# Design review: an antibody Fv against an acyl carrier protein

The target was an acyl carrier protein from Pseudonocardiaceae.

Target sequence: MNAVVVERAGEIKELVCRVLEIEPEKVSDTDLFTDDLGADSMKLIELLANLEIEFDVEIDEDEIERLVNLRGVYDVLSAALDA

Starting Fv, with VH and VL each numbered sequentially: VH: EVQLVESGGGLVQPGGSLRLSCAASGFTFNTRRMNWVRQAPGKGLEWVGEIRTGARSETTHYAESVKGRFTISRDDSKNSLYLQMNSLKTEDTAVYYCARFVYIEGPGGGLVLLFEPWGQGTTVTVSS VL: DIVMTQTPLSLSVTPGQPASISCKSSQSLVRFYGRNKLNWVLQKPGQSPQRLIYEASNRDSGVPDRFSGSGSGTDFTLKISRVEAEDVGVYYCMQTLELPTFGQGTKLEIK

A model of the two together, with the target as the first chain:
Amino acid sequence: MNAVVVERAGEIKELVCRVLEIEPEKVSDTDLFTDDLGADSMKLIELLANLEIEFDVEIDEDEIERLVNLRGVYDVLSAALDA
Amino acid sequence: EVQLVESGGGLVQPGGSLRLSCAASGFTFNTRRMNWVRQAPGKGLEWVGEIRTGARSETTHYAESVKGRFTISRDDSKNSLYLQMNSLKTEDTAVYYCARFVYIEGPGGGLVLLFEPWGQGTTVTVSS
Amino acid sequence: DIVMTQTPLSLSVTPGQPASISCKSSQSLVRFYGRNKLNWVLQKPGQSPQRLIYEASNRDSGVPDRFSGSGSGTDFTLKISRVEAEDVGVYYCMQTLELPTFGQGTKLEIK
Repeated sequence: MNAVVVERAGEIKELVCRVLEIEPEKVSDTDLFTDDLGADSMKLIELLANLEIEFDVEIDEDEIERLVNLRGVYDVLSAALDA
Repeated sequence: EVQLVESGGGLVQPGGSLRLSCAASGFTFNTRRMNWVRQAPGKGLEWVGEIRTGARSETTHYAESVKGRFTISRDDSKNSLYLQMNSLKTEDTAVYYCARFVYIEGPGGGLVLLFEPWGQGTTVTVSS
Repeated sequence: DIVMTQTPLSLSVTPGQPASISCKSSQSLVRFYGRNKLNWVLQKPGQSPQRLIYEASNRDSGVPDRFSGSGSGTDFTLKISRVEAEDVGVYYCMQTLELPTFGQGTKLEIK
């Protein structure tokens, strides 16, 4: 796990919850954004864009398939930052 | 309603050039990666290449069979995709389709990036 | 490039009988979460191609349940439990793990 992701994990969670409009207090790393937390799946497109801007990284469009829970978000960001 | 309309096909001699166009409507074109696919007469489908969205550095990828001869470009202000074909060979004879990738909700509620839909195609014939 | 190999290349079926098409890839198509980046596409006579199955086994919207996909890794199968007249056309498997490639196609005819 990239050190930036580890240090900024709380900040990443806040961004995710803001974009997906879900309650941060109820979110584990493995809860599914859509099926468990009720997020609109189309907001995942917006989430990908916000992650690119916030962390100044390029993320392959295919990586959207990993944005299913916070663990997936951390993994995508870690891979993009390590590149 | 999503529509993709290809145009610019025709008869051209080997070694010649041709430019195909794809007019898009019914979706936000500037956020979608776009593709060209071709089908030779009586043959199967062959992916030709792609161009990514203009919001980032536009990148293109090509099938080995056309690399160095074909160039994909886009004009987001006109909702248009282009295929510039140079140094044409008889094996480039085909119906050419444009296609997009779409997001759909997959099993488990996440998104899946899928290849669809196709236009009606435009016919390119490379012959002496 | 990933090579996709279909068998058979041609299939002639009595209406109401089952059909089966095999697709093999030159390397594993498994990506995130065990998902196989394998699709099945049908091109009916005189029409543009249309998707039937995505990620090896998921039917696209509006596809009849007599169509089913199975397999994982490098070996995949499309089955039609009872072939109907509207099922005629050419069936392609297609991978999207990397730069897309298609199988040669399987022409389905009614006899």

All structures were computed, and every outcome came from comparing predicted interfaces, not from measurement.

## CDR-L1 and the heavy-chain loops

Round 1 put glutamate in place of VH Thr53, leucine in place of VH Gly106 and tyrosine in place of VL Phe32. Only the phenylalanine had steady contacts, resting against target Glu63 and Arg66. The binder bearing these changes was predicted to outperform the starting design and became the parent for further changes. Tyr32 kept that packing and added a hydrogen bond to Glu63, a plausible but unisolated source of the gain. VH Glu53 sat near the like-charged target Glu61, and VH Leu106 found no steady partner. VH Gly110 gained a backbone hydrogen bond to target Ser41, while VH Gly109 lost its bond to target Thr34.

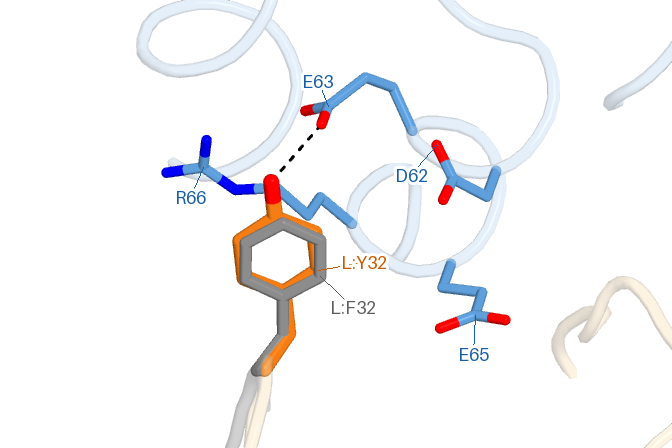
Tyrosine in place of VL Phe32 is shown near target Glu63 and Arg66, with the old side chain gray, the new one orange and target residues blue. These views use one predicted model apiece and draw its polar contacts as dashes; the text goes by what most predictions agree on, which may be fewer bonds.

Round 2 placed isoleucine at VH Val102, aspartate at VH Glu105 and phenylalanine at VL Tyr32. Val102 had no steady contact, while Glu105 and Tyr32 hydrogen-bonded to target Ser41 and Glu63, respectively. The variant was expected to bind far more weakly than the parent. Asp105 still bonded to Ser41, but VH Gly110 no longer did, and Phe32 lacked the hydroxyl for Glu63. Both losses may have mattered.

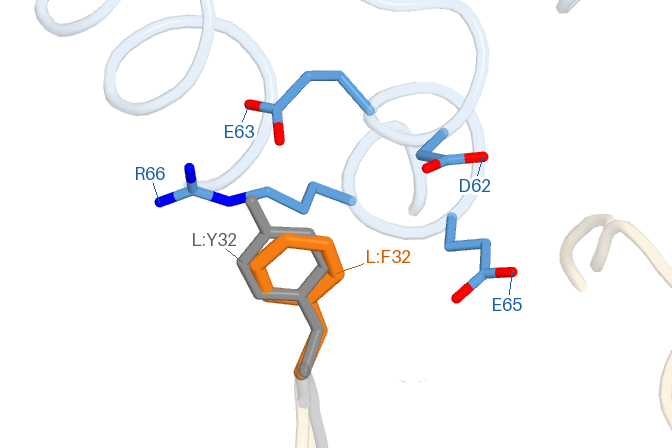
Phenylalanine in place of VL Tyr32 is shown near target Glu63 and Arg66.

Round 3 put phenylalanine in place of VH Leu111, which nestled among target Ser41, Leu44, Ile45 and Ile64, and lysine in place of VL Tyr32, the partner of target Glu63 and Arg66. In the model, these changes rendered the binder much less sticky. No reliable pose emerged. The ring may have crowded the hydrophobic patch, or lysine may have sat poorly beside Arg66.

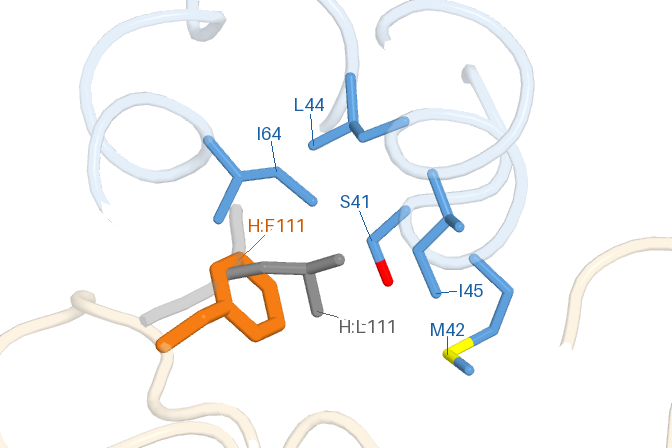
Phenylalanine in place of VH Leu111 is shown with target Leu44, Ile45 and Ile64.

Round 4 combined phenylalanine in place of VH Tyr103, which lay against target Ile45 and Ile64, with valine at VH Glu105 and lysine at VL Tyr32, whose old side chains bonded to target Ser41 and Glu63. The computed verdict was strongly detrimental. The binder could not be placed with confidence, though each change removed a hydrogen-bonding group native to the parent, a possible cause.

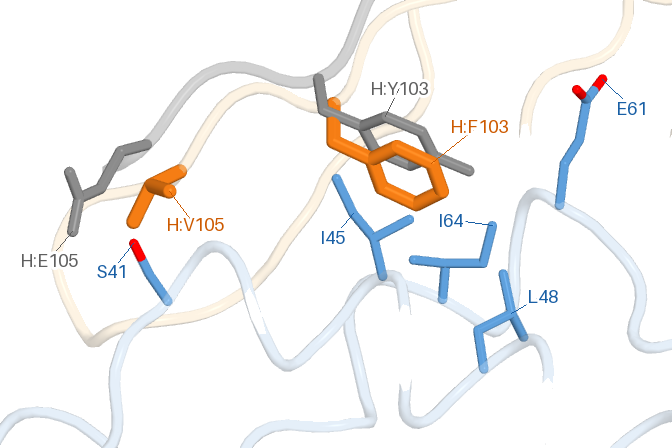
Phenylalanine at VH Tyr103 and valine at VH Glu105 are shown with target Ser41, Ile45 and Ile64.

Round 5 put alanine in place of VL Arg31, which formed salt bridges with target Asp62 and Glu63, and phenylalanine in place of VL Tyr32, also bonded to Glu63. Swapped into the parent, the pair sharply impaired predicted binding. Ala31 held no steady contact, Phe32 touched only target Arg66, and VH Arg33 lost its bridge to target Glu61. This acidic stretch probably needed positive and polar partners.

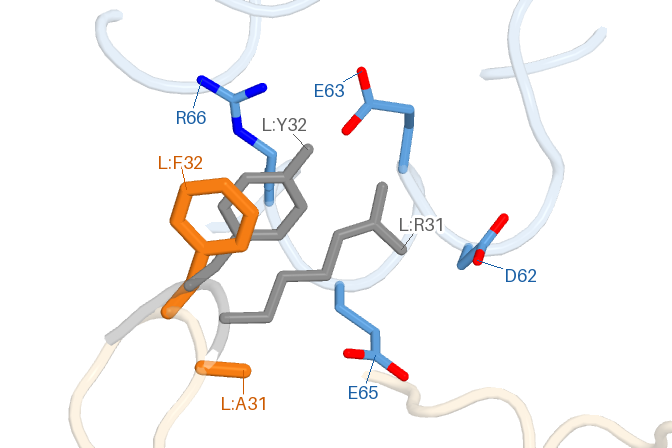
Alanine at VL Arg31 and phenylalanine at VL Tyr32 are shown with target Asp62, Glu63 and Arg66.

## CDR-H3 and the hydrophobic patch

Round 6 placed valine at VH Tyr103, glutamate at VH Gly108 and arginine at VH Val112. On the target, the tyrosine had covered Ile45 and Ile64, the glycine had grazed Thr34 and Asp35, and the valine had leaned on Glu65. This binder was predicted to fall far short of the parent. Val103 only brushed Ile45, suggesting it was too short, while Glu108 grazed Asp35 and Arg112 met Glu65 without a salt bridge.

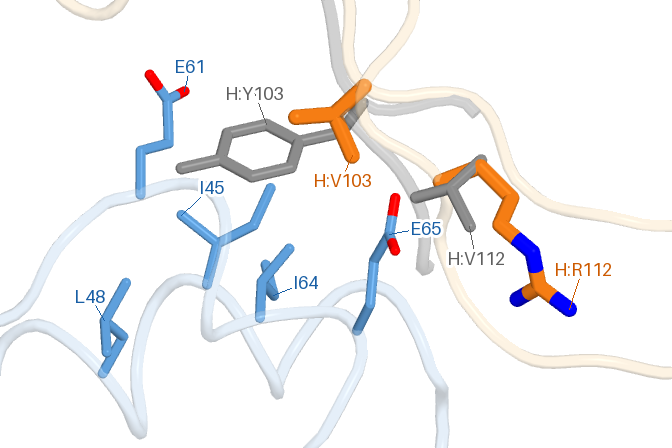
Valine at VH Tyr103 and arginine at VH Val112 are shown with target Ile45, Ile64 and Glu65.

Round 7 put leucine in place of VH Gly110, whose backbone bonded to target Ser41, and tryptophan in place of VL Tyr32, beside target Glu63 and Arg66. Much weaker binding than the parent's was expected. The pose was too uncertain to interpret, although added bulk at either site could have been responsible.

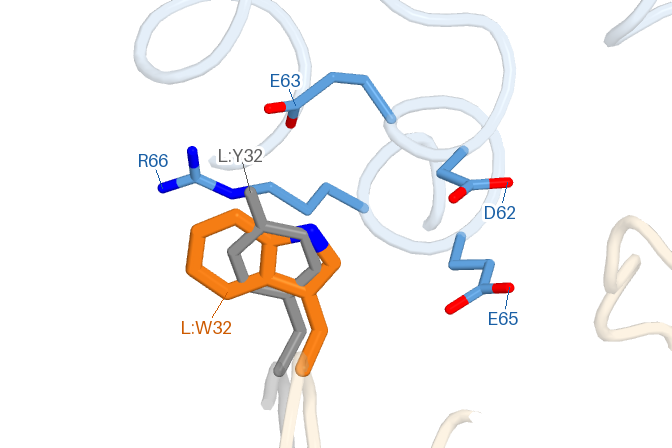
Tryptophan in place of VL Tyr32 is shown near target Glu63 and Arg66.

Round 8 put leucine in place of VH Tyr103, over target Ile45 and Ile64, and glutamate in place of VH Val112, against target Glu65. The changes left the modelled binder far less sticky. Leu103 still reached both isoleucines, but Glu112 brought its negative charge close to Glu65, and VH Arg33 lost its bridge to target Glu61. Repulsion likely contributed.

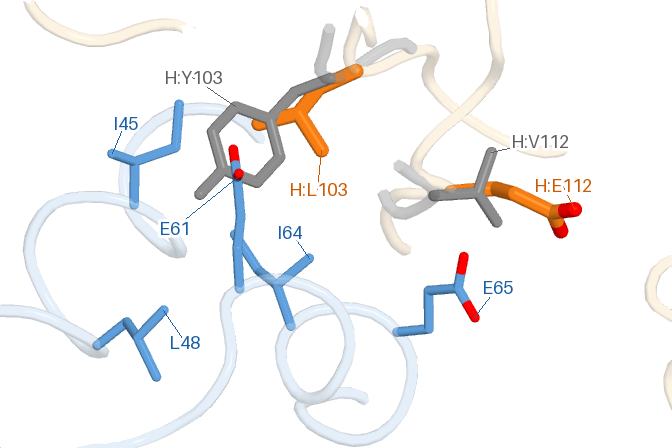
Leucine at VH Tyr103 and glutamate at VH Val112 are shown with target Ile45, Ile64 and Glu65.

## CDR-H2 and the light-chain loops

Round 9 put serine in place of VH Arg56, which bridged to target Glu52, lay along Glu58 and Ile59, and bonded to the Ile59 backbone. It also placed phenylalanine at VH Leu111, on the hydrophobic patch, and arginine at VL Tyr32, beside target Glu63 and Arg66. The prediction judged the set severely detrimental. With no trustworthy pose, the loss could not be traced to any one change.

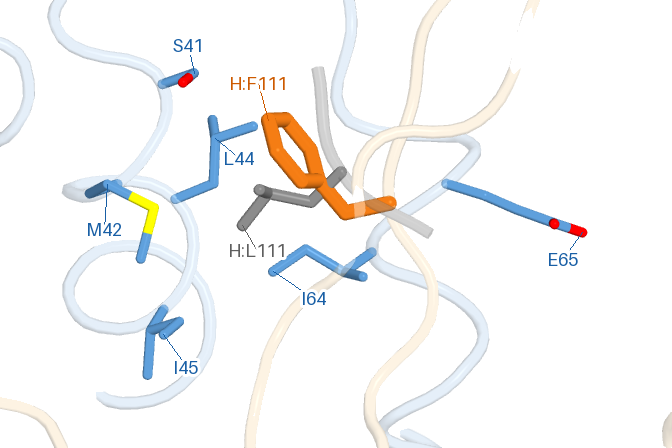
Phenylalanine in place of VH Leu111 is shown with target Ser41, Leu44, Ile45 and Ile64.

Round 10 put valine in place of VH Arg56, the partner of target Glu52, Glu58 and Ile59, and methionine in place of VH Tyr103, over target Ile45 and Ile64. Introduced into the parent, they impaired predicted binding. Met103 kept both isoleucines and reached target Glu61, whereas Val56 retained only Glu58. Losing arginine's salt bridge and hydrogen bond was a likely cost.

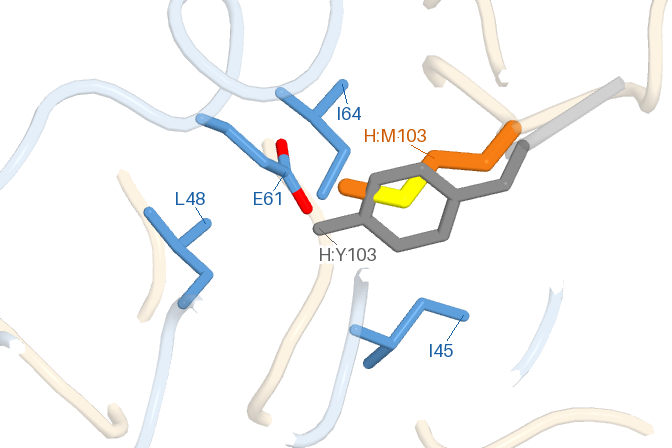
Methionine in place of VH Tyr103 is shown with target Ile45, Glu61 and Ile64.

Round 11 put isoleucine in place of VL Asn58 in CDR-L2 and serine in place of VL Glu98 in CDR-L3. Neither old residue had steady target contact. The binder bearing both outperformed the parent in the prediction and became the new parent. The new residues made no steady contact either, so contacts did not explain the gain. Removing a negative charge may have suited this acidic target.

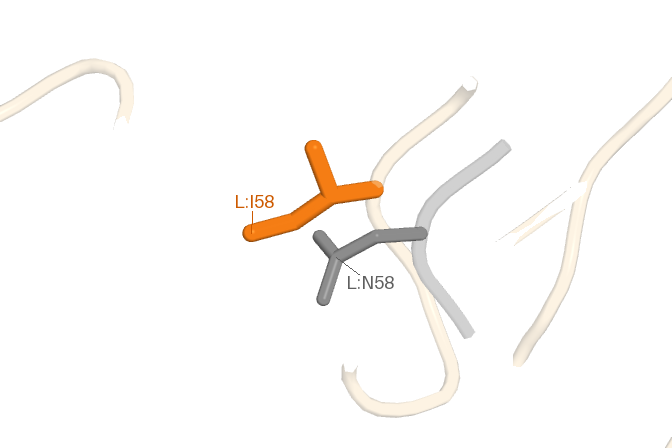
Isoleucine in place of VL Asn58 is shown, with no target residue near enough to draw.

Round 12 put leucine in place of VH Arg56 and arginine in place of VL Lys37, which had bridged to target Glu52 and Glu65, respectively. The variant was expected to bind far more weakly than the parent. Arg37 bridged to target Asp62 as well as Glu65, but Leu56 touched only target Glu58, and VH Val112 and Leu113 lost their hold on Glu65. The extra bridge apparently could not offset these losses.

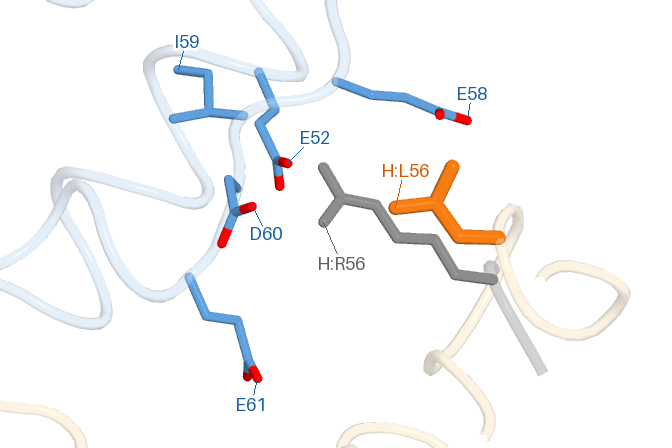
Leucine in place of VH Arg56 is shown with target Glu52, Glu58 and Ile59.

## CDR-H3 and its neighbours along the acidic stretch

Round 13 put isoleucine in place of VH Leu111, which touched target Ser41, Met42, Leu44, Ile45 and Ile64, and arginine in place of VL Tyr32, against target Glu63 and Arg66. As modelled, the pair made the binder much less sticky. No dependable pose resulted. Isoleucine's branching near the backbone, or repulsion from Arg66, might have been to blame.

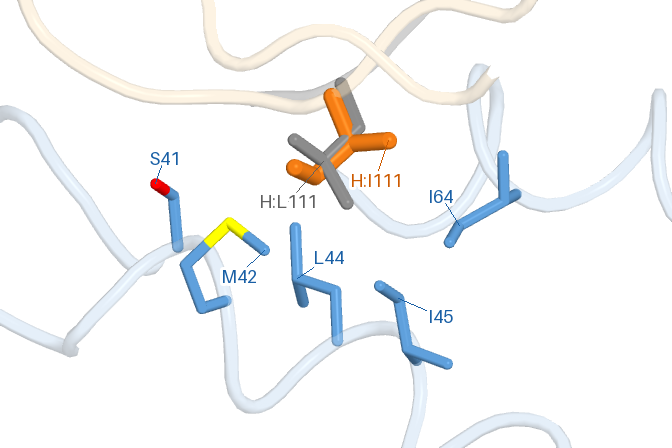
Isoleucine in place of VH Leu111 is shown with target Met42, Leu44, Ile45 and Ile64.

Round 14 placed lysine at VH Gly108, glutamine at VH Gly110 and tyrosine at VH Leu113. Gly108 had skimmed target Thr34 and Asp35, Gly110 had bonded to target Ser41, and Leu113 had touched target Glu61 and Asp62 with a backbone bond to Glu65. The computed verdict was detrimental. Lys108 engaged Thr34 and Asp35, and Tyr113 added a hydrogen bond to Glu61. However, Gln110 lost Ser41, and VH Arg32 and Arg33 lost their bridges to Glu61, which probably outweighed the gains.

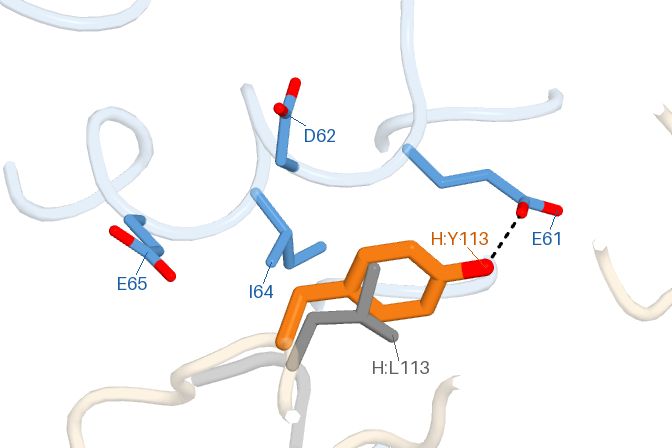
Tyrosine in place of VH Leu113 is shown with target Glu61, Asp62 and Glu65.

Round 15 placed isoleucine at VH Leu111, on the hydrophobic patch, with phenylalanine at VH Val112 and histidine at VL Lys37, both partners of target Glu65. Swapped into the parent, they greatly impaired predicted binding. Ile111 missed target Ile45, Phe112 still met Glu65, and His37 offered a hydrogen bond instead of a salt bridge. VH Gly110 and Leu113 lost their backbone bonds to the target, suggesting that the loop had shifted.

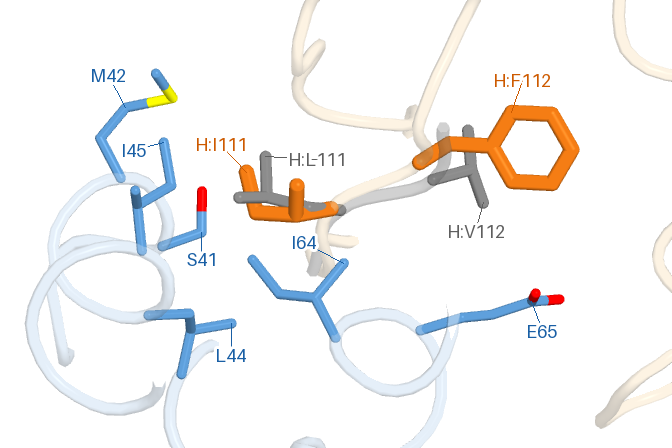
Isoleucine at VH Leu111 and phenylalanine at VH Val112 are shown with target Ile45, Ile64 and Glu65.

Round 16 put tryptophan in place of VH Tyr103, over target Ile45 and Ile64, and arginine in place of VH Val112, against target Glu65. This binder was predicted to underperform the parent by a wide margin. Both new residues kept those contacts, and Trp103 added target Glu61, but the backbone bonds from VH Gly110 and Leu113 again disappeared. Larger side chains may have unseated the loop.

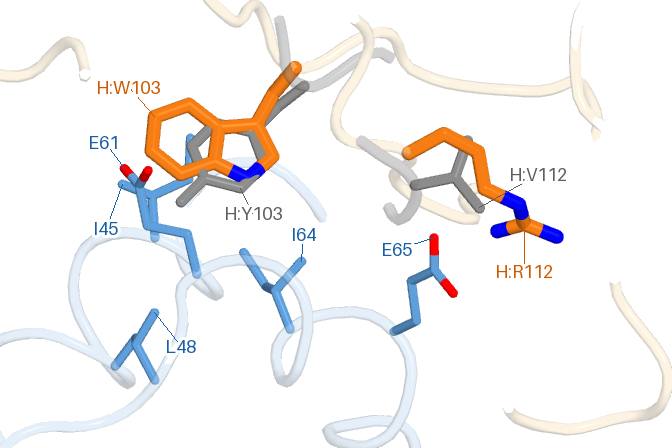
Tryptophan at VH Tyr103 and arginine at VH Val112 are shown with target Ile45, Ile64 and Glu65.

Round 17 put tyrosine in place of VH Arg56, bridged to target Glu52, and aspartate in place of VH Leu113, against target Glu61 and Asp62. Far weaker binding than the parent's was expected. The model settled on no convincing pose. Removing a positive charge and adding a negative one presumably both worked against this acidic surface.

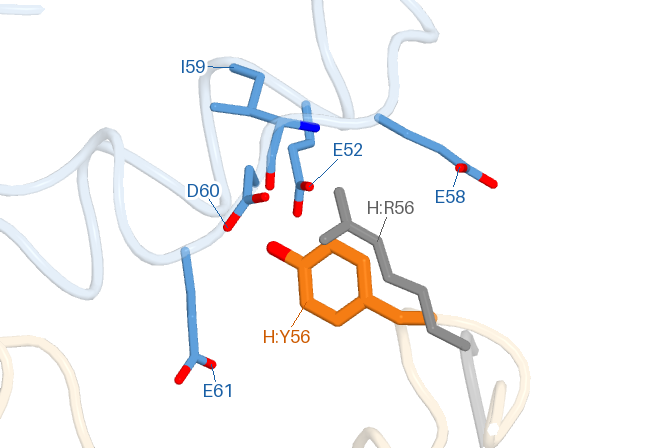
Tyrosine in place of VH Arg56 is shown, laid onto the parent's pose, with target Glu52, Glu58 and Ile59.

Round 18 placed aspartate at VH Glu53, near target Glu61, glutamate at VH Gly108, grazing target Thr34 and Asp35, and isoleucine at VL Tyr33. That tyrosine had covered target Arg66 and Val68 and bonded to the Arg66 backbone. In the model, the changes rendered the binder far less sticky. The new acids kept their predecessors' neighbours, but Ile33 touched only Val68, and VL Tyr32 lost target Glu63. A loosened CDR-L1 was a likely cause.

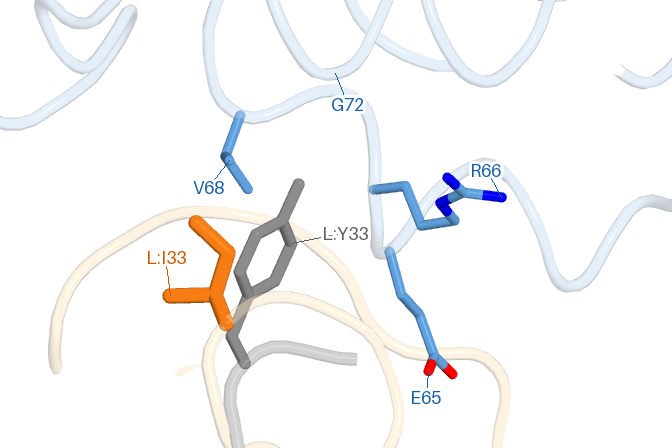
Isoleucine in place of VL Tyr33 is shown with target Arg66 and Val68.

## The whole interface

The best design was the parent from round 11, carrying VH Glu53 and Leu106 with VL Tyr32, Ile58 and Ser98. It was predicted to be far better than the start, with a confidently modelled interface.

Final Fv: VH: EVQLVESGGGLVQPGGSLRLSCAASGFTFNTRRMNWVRQAPGKGLEWVGEIREGARSETTHYAESVKGRFTISRDDSKNSLYLQMNSLKTEDTAVYYCARFVYIELPGGGLVLLFEPWGQGTTVTVSS VL: DIVMTQTPLSLSVTPGQPASISCKSSQSLVRYYGRNKLNWVLQKPGQSPQRLIYEASIRDSGVPDRFSGSGSGTDFTLKISRVEAEDVGVYYCMQTLSLPTFGQGTKLEIK

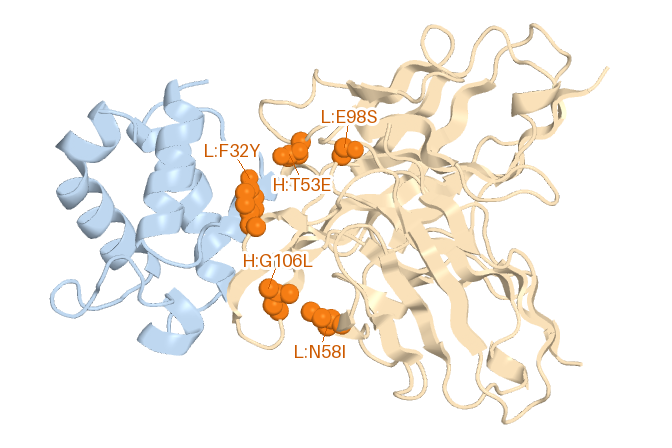
The final complex is shown with the target pale blue, the binder pale orange and side chains that differ from the start as orange spheres.

Because changes always came in groups, preferences at single positions remained inferences. The predictions favored positive side chains facing the target's acids: VH Arg56 at Glu52, VH Arg32 and Arg33 around Glu61, VL Arg31 at Asp62 and Glu63, and VL Lys37 at Glu65. They favored VH Leu111 and Tyr103 on the hydrophobic patch around target Ile45 and Ile64, and tyrosines at VL 32 and 33, which combined packing with hydrogen bonds at target Glu63 and Arg66. In CDR-H3, they favored VH Glu105 and Gly110 at target Ser41, and the modest aliphatic side chains of VH Val112 and Leu113 near target Glu65.

The predictions disfavored designs that removed interface arginines, replaced either CDR-L1 tyrosine, reshaped VH 103 or 111, placed acids at VH 112 or 113, or added bulk across VH 110 to 113. New side-chain contacts did not rescue variants that gave up the parent's salt bridges or the backbone hydrogen bonds to target Ser41 and Glu65.